The carrier domain of the nonribosomal peptide synthetase vlms from Lecanicillium sp. poses a problem of mixed chemistry. Its helices and loops present aromatic and aliphatic side chains beside serines, arginines and an aspartate, and a binder has to cover the nonpolar groups without stranding the polar ones. The binder here is a nanobody of 118 residues. All structures and binding outcomes below are computed, not measured.

Target sequence: APRTTMEKKLRDLFAATLQLTPDNFGINDSFFRLGGDSVAAMKMTAAARALDLPLSVVDIFRFPILADLAEATELKC

Starting nanobody: EVQLVESGGRLVRTGGSLRLSCAASGSLSRLKIVGWFRQAPGKEREVVALINVRDGSTWHADFVKGRFTISRDNAKNTVYLQMNSLKPEDTAVYYCAAVENLKDLSYWGQGTQVTVSS

A model of the two together, with the target as the first chain:
């Protein structure tokens, strides 16, 4: 289960972007293992921008695991 | 563990062409996505182009569309970036990065310098 506000936000972004149910994956899951591809990565960064989150494709490649990505995004805020 | 080695970066004139290579230490079939990224001095690293290994579909950033093309050669376990109509703004270190199928972790190369002179 998500432990922080940022982890909850990214869980919701993963779920919306990958068309998953939030209860069916955890914070230690990889964006790419959950079915993320190039198009999904671009879509998720666009959605994050609308929420004023500084999430980039570079970040997703560097930190594909949700918990790690949340930490990296938090540090950029 | 997957190792990625970029090559082909050099000094070229404005309007010139260059092909970068990203050699993988194993079969490309072990990878999901391969991408080219670049980082100019004083700027954040940015995505240039991506290729999905399974179906070969590609994506290119708007600032390189029509000029750069990502491609692959599965027999050589190599992904390429063909760079045409080069501009001084394209000067950067170019990095190859990939996501591995089994562990879904990412790997990065050390980079290759491209310099475009006027």
């Amino acid at each position: 289960a998500p432990r922080t506000t940022m982890e909850k936000k990214l869980r919701d972004l993963f779920a919306a972007t990958l068309q998953l149910t939030p209860d069916n994956f955890g914070i230690n899951d990889s964006f790419f293992r959950l079915g993320g591809d190039s198009v999904a990565a671009m879509k998720m960064t666009a959605a994050a921008r609308a929420l004023d989150l500084p999430l980039s494709v570079v970040d997703i490649f560097r930190f594909p695991i949700l918990a790690d990505l949340a930490e990296a995004t938090e540090l950029k805020c | 563990e997957v190792q990625l080695v970029e090559s082909g970066g050099r000094l070229v004139r404005t309007g010139g062409s260059l092909r970068l290579s990203c050699a993988a230490s194993g079969s490309l079939s072990r990878l999901k996505i391969v991408g080219w990224f670049r980082q100019a001095p004083g700027k954040e690293r940015e995505v240039v182009a991506l290729i999905n290994v399974r179906d070969g579909s590609t994506w290119h950033a708007d600032f390189v569309k029509g000029r750069f093309t990502i491609s692959r050669d599965n027999a050589k376990n190599t992904v390429y970036l063909q760079m045409n109509s080069l501009k001084p703004e394209d000067t950067a270190v170019y990095y190859c990065a990939a996501v591995e199928n089994l562990k879904d972790l990412s790997y990065w190369g050390q980079g290759t310098q491209v310099t475009v002179s006027s």

Numbering runs sequentially along each chain and follows no antibody scheme. Each variant is one mutation of the working design, the best so far.

With W59F, the binder likely ranks alongside the starting design. This CDR2 position rests against target M42 with either ring, so the larger indole seems unnecessary for that contact. W59 stays.

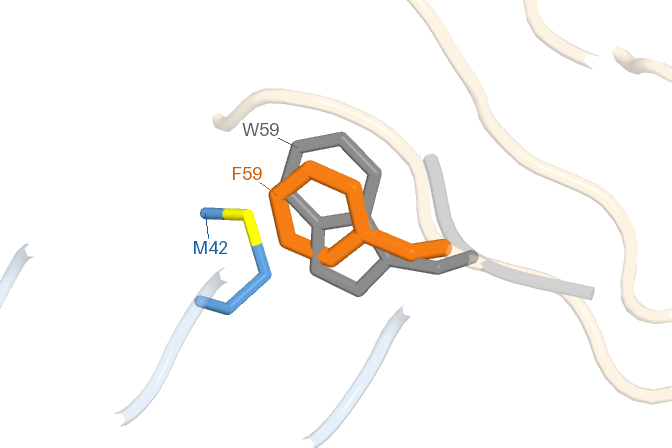
W59F beside target M42, with the old side chain in gray, the new one in orange and the target in blue. In every panel, a dashed line is a polar contact in that particular model; the text counts only contacts that most of the models share.

The predicted outcome of K103T is no real change in binding. K103, in CDR3, has no lasting contact with the target, and threonine only grazes target R33. Elsewhere, binder F37 gains contact with target V57, binder L50 with target M42, and binder N52 with the backbone of target S38, all without net benefit. K103 stays.

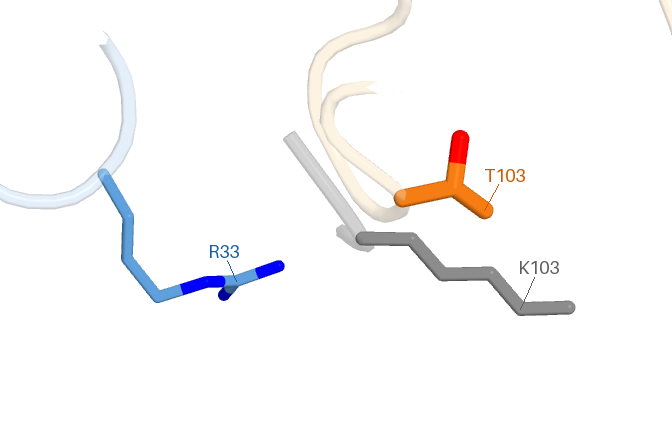
K103T, shown with target R33.

N52L leaves predicted affinity greatly diminished. In CDR2, N52 hydrogen bonds to target S38, which a leucine side chain cannot do. Losing that polar partner is a plausible cause, but the variant cannot be placed reliably on the target, so its contacts are unknown.

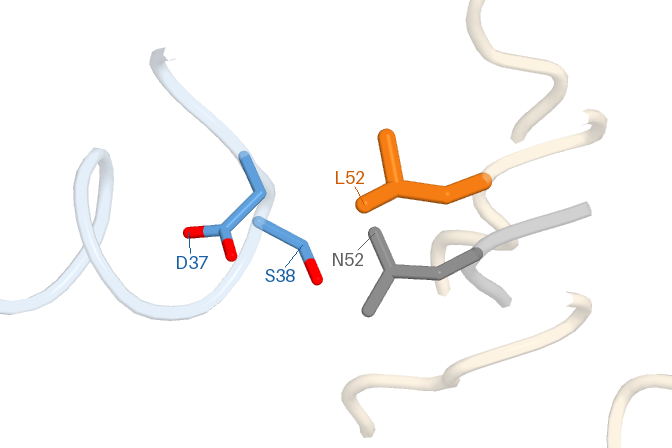
N52L, shown with target D37 and S38.

Per the model, K103G probably enhances recognition of the target. Where lysine has no steady partner, glycine makes a backbone hydrogen bond to target S30, although neighboring binder D104 stops leaning on target F32 and R33. Glycine may let CDR3 adopt a backbone shape less accessible to lysine or threonine. K103G enters the working design.

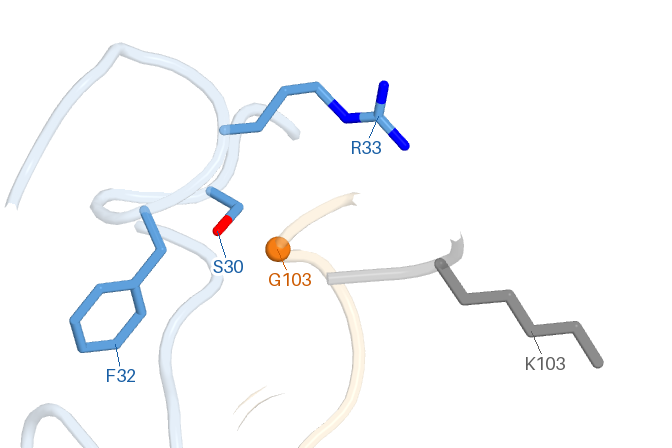
K103G with target S30, F32 and R33, the old binder laid onto the new pose.

With K32W, the binder likely ranks below the working design. K32, in CDR1, hydrogen bonds to the backbone of target F32, whereas tryptophan lies against target F32 and G35 without that bond. A bulky ring appears to suit this loop less well than a flexible, positively charged side chain.

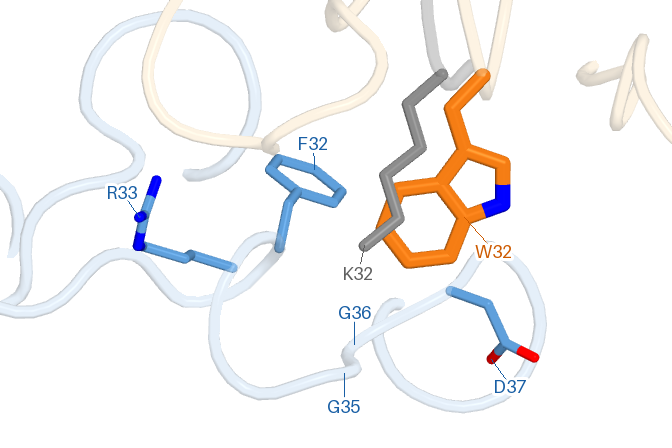
K32W, shown with target F32, R33, G35, G36 and D37.

The computed outcome of L50N is a loss of binding. L50, in CDR2, touches both target S38 and F61, while asparagine keeps only the serine. The shorter, polar side chain probably leaves part of the aromatic ring uncovered.

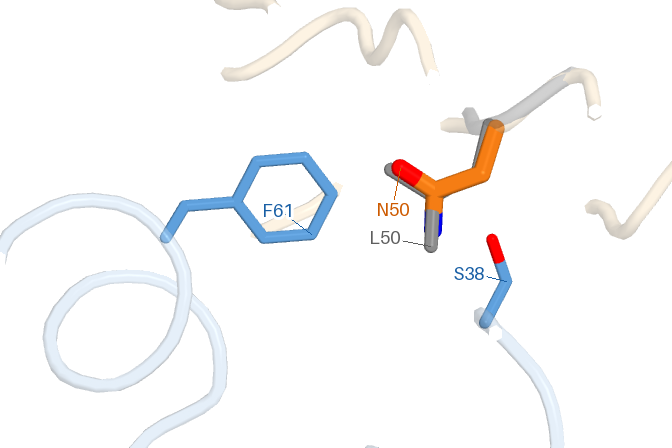
L50N, shown with target S38 and F61.

After A98M, modelled affinity is diminished versus the working design. A98, in CDR3, only brushes target F61, and methionine finds no stable contact at all. So small a change in contacts explains little, and the cost may lie in fitting a larger side chain into the nanobody itself.

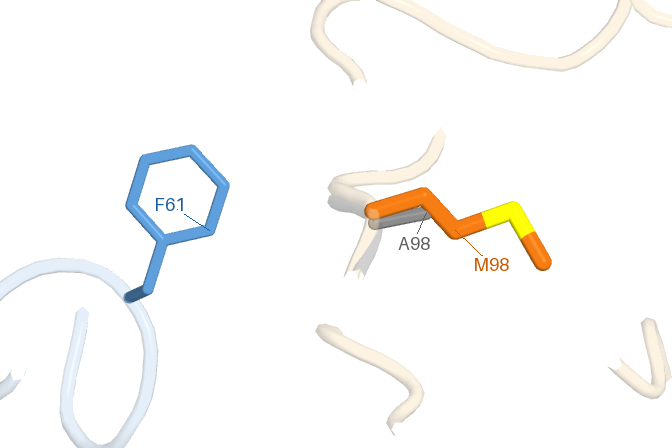
A98M, shown with target F61.

Per the model, A98L probably impairs recognition severely. No dependable binding arrangement emerges, so there is nothing to compare with alanine's faint contact with target F61. Together with the methionine result, this suggests little room for bulk at the base of CDR3.

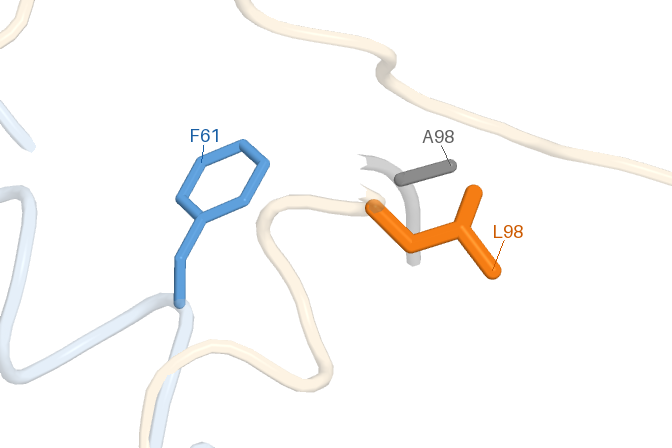
A98L with target F61, the variant laid onto the earlier design's pose.

With G103L, the binder likely falls below the working design. The backbone hydrogen bond to target S30 disappears, leucine just skims target R33, and binder D104 settles back against that arginine. This largely undoes the earlier rearrangement and supports the idea that glycine's backbone freedom matters. G103 stays.

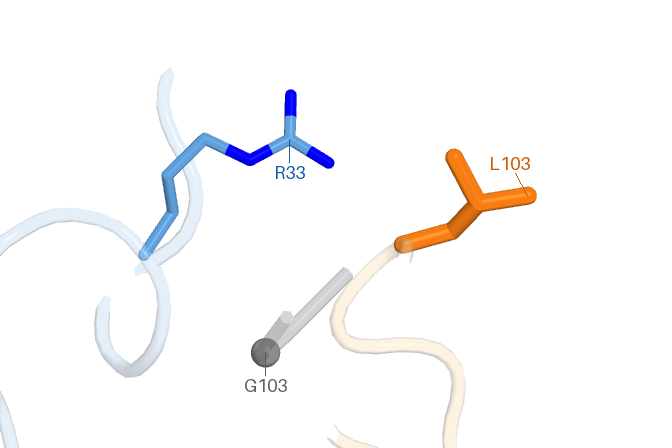
G103L with target R33, the old binder laid onto the new pose.

The predicted outcome of V99I is a gain in binding. Both side chains at this CDR3 position sit against target F32 and F61, and isoleucine's extra carbon plausibly fills the space by the rings more fully. The hydrogen bond from binder N52 to target S38, which comes and goes between models, reappears, while binder K32 loses its bond to the target backbone. V99I joins K103G in the working design.

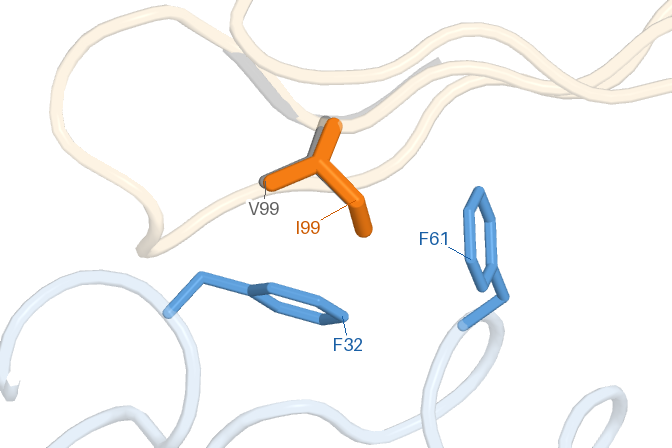
V99I, shown with target F32 and F61.

L50E leaves expected affinity diminished. Glutamate keeps leucine's contacts with target S38 and F61 and adds a hydrogen bond to the serine, and binder K32 and S106 gain bonds to the target backbone. However, binder N52 loses its bond to target S38, and binder I33 parts from target D37. The new bonds probably cannot repay the cost of drawing a charge out of water and onto an aromatic surface.

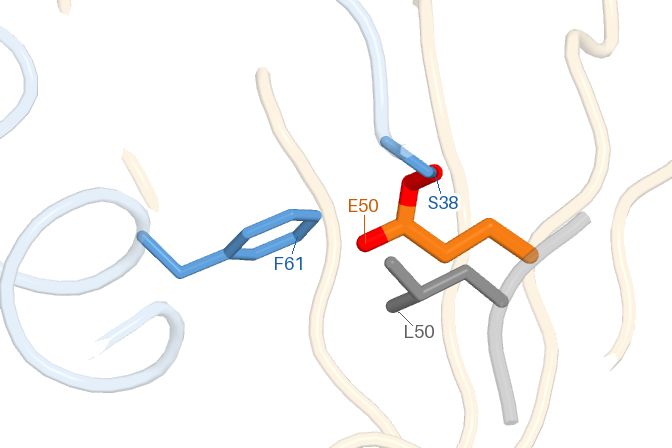
L50E, shown with target S38 and F61.

Per the model, W59I probably enhances recognition. Isoleucine keeps the contact with target M42 and also reaches target V39, which neither tryptophan nor phenylalanine does, so a branched aliphatic shape seems to fit this helix better. Framework V47 of the binder now meets target M42 too, and binder R45 no longer sits near the similarly charged target R62. Either shift may contribute. W59I is carried forward.

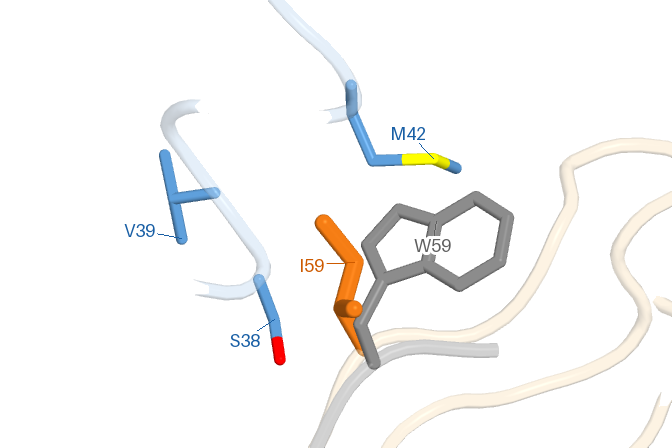
W59I, shown with target S38, V39 and M42.

With K32R, the binder likely ranks level with the working design. Lysine now lies against target F32, and arginine does the same while adding a hydrogen bond to that residue's backbone. Losses elsewhere may offset this, as binder N52 releases target S38 and binder A97 leaves target F61. K32 stays.

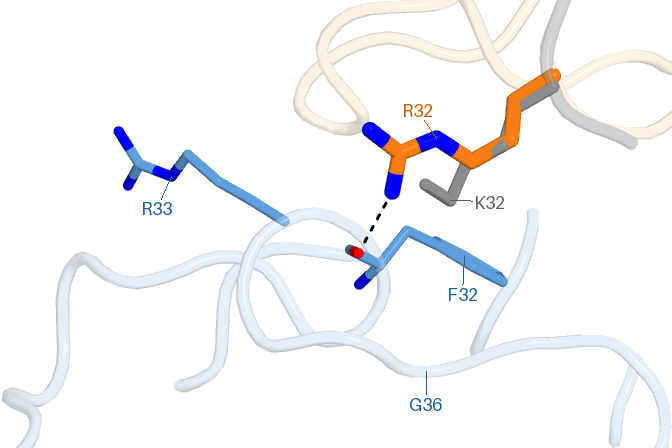
K32R, shown with target F32, R33 and G36.

The computed outcome of I99G is a large loss of binding. Glycine removes the whole side chain that spans target F32 and F61, and the model finds no trustworthy placement for the variant. Lost nonpolar contact is a likely cause, perhaps compounded by a looser CDR3.

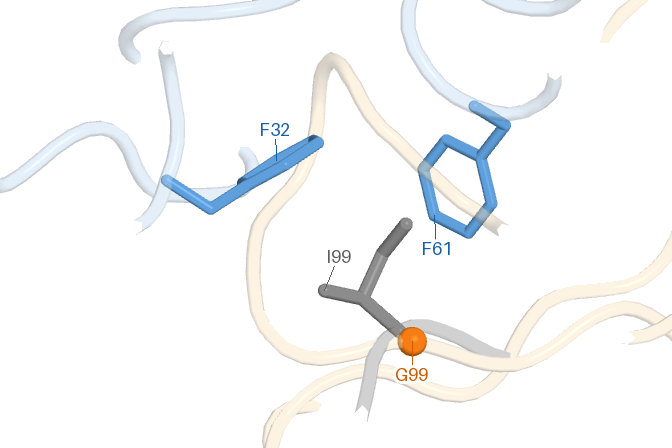
I99G with target F32 and F61, the variant laid onto the earlier design's pose.

After I99M, predicted affinity is essentially retained. Methionine holds both target F32 and F61 and extends to target P64, while binder S106 comes to rest against target F61. The added reach brings no clear advantage, suggesting that covering the two rings well is what counts. I99 stays.

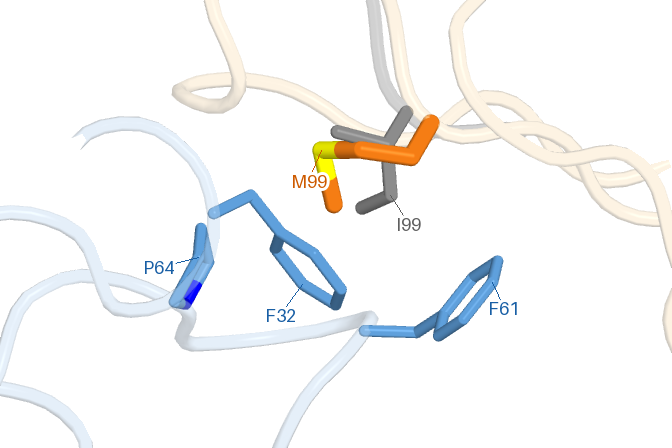
I99M, shown with target F32, F61 and P64.

Per the model, I33N probably impairs recognition greatly. I33, in CDR1, nestles against target F32, D37 and F61. Asparagine keeps only the last of these and hydrogen bonds to target S38, which loses its bond from binder N52. Among other shifts, binder A97 leaves target F61 and binder R45 again approaches the positive target R62. A hydrogen bond seems a poor exchange for nonpolar bulk here.

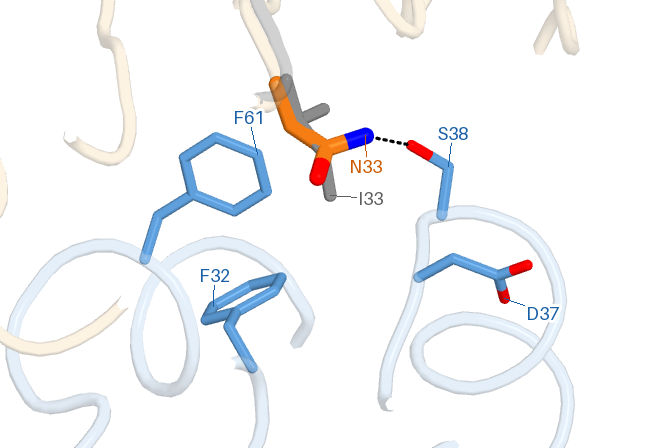
I33N, shown with target F32, D37, S38 and F61.

With A98F, the binder likely ranks below the working design. Despite its size, phenylalanine makes only the same marginal contact with target F61 as alanine. The contacts do not explain the loss, but crowding within the binder would fit all three larger residues tried here.

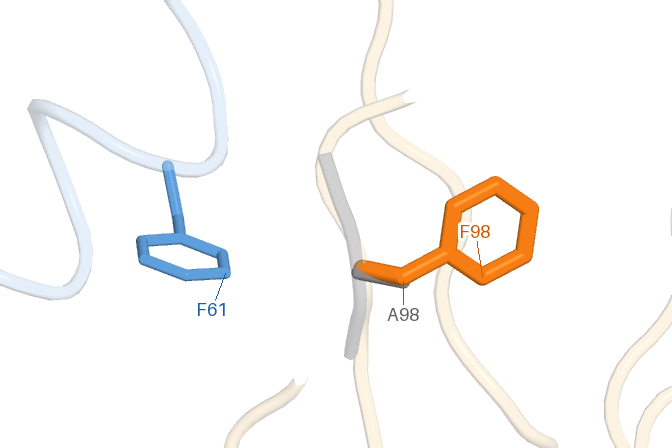
A98F, shown with target F61.

The predicted outcome of I33K is a large loss of binding. Lysine touches target F32, D37 and F61 just as isoleucine does, yet no salt bridge to the aspartate appears. Binder N52 and A97 lose their contacts with target S38 and F61 respectively, and binder R45 nears target R62. As with asparagine, the likely trouble is a polar group in a place lined by aromatic rings. I33 stays.

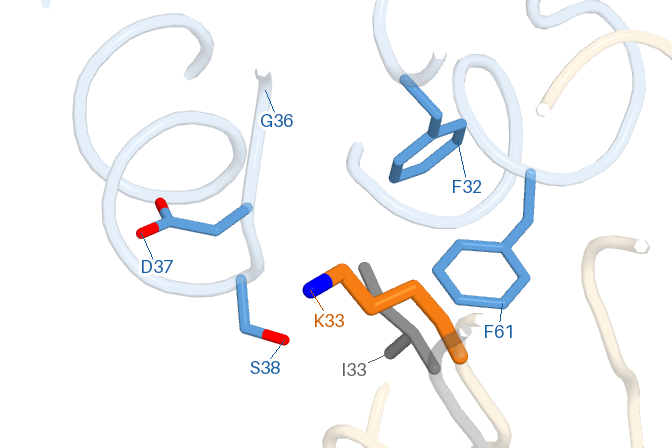
I33K, shown with target F32, G36, D37, S38 and F61.

The best design overall carries W59I, V99I and K103G. It is predicted to bind far better than the starting nanobody, with moderate confidence in the modelled interface.

Final sequence: EVQLVESGGRLVRTGGSLRLSCAASGSLSRLKIVGWFRQAPGKEREVVALINVRDGSTIHADFVKGRFTISRDNAKNTVYLQMNSLKPEDTAVYYCAAIENLGDLSYWGQGTQVTVSS

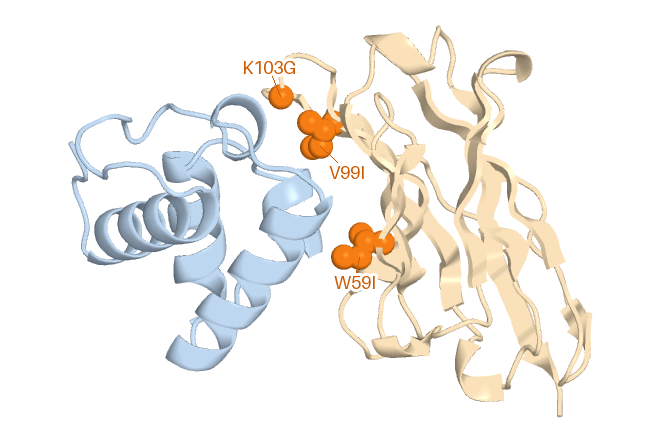
The whole final complex, with the target in pale blue, the binder in pale orange and the side chains that differ from the start as orange spheres.

Against this target, the predictions favor nonpolar cover for target F32 and F61. That means isoleucine at binder position 33, isoleucine or methionine at 99, and leucine at 50. They also favor isoleucine over an aromatic ring at binder position 59, facing target V39 and M42. The binder's framework residues F37, R45, V47 and W108 extend the modelled interface over target V57, V58 and R62, though no mutation tests them.

Around this core, the predictions favor binder N52 as a polar partner for target S38, glycine at 103 for a backbone bond to target S30, and lysine or arginine rather than tryptophan at 32. Binder D104 adds a salt bridge to target R33 in the final model. The predictions disfavor polar or charged side chains at binder positions 33 and 50, even when they add a hydrogen bond, as well as leucine at 52, removal of the side chain at 99, and bulky replacements for alanine at 98.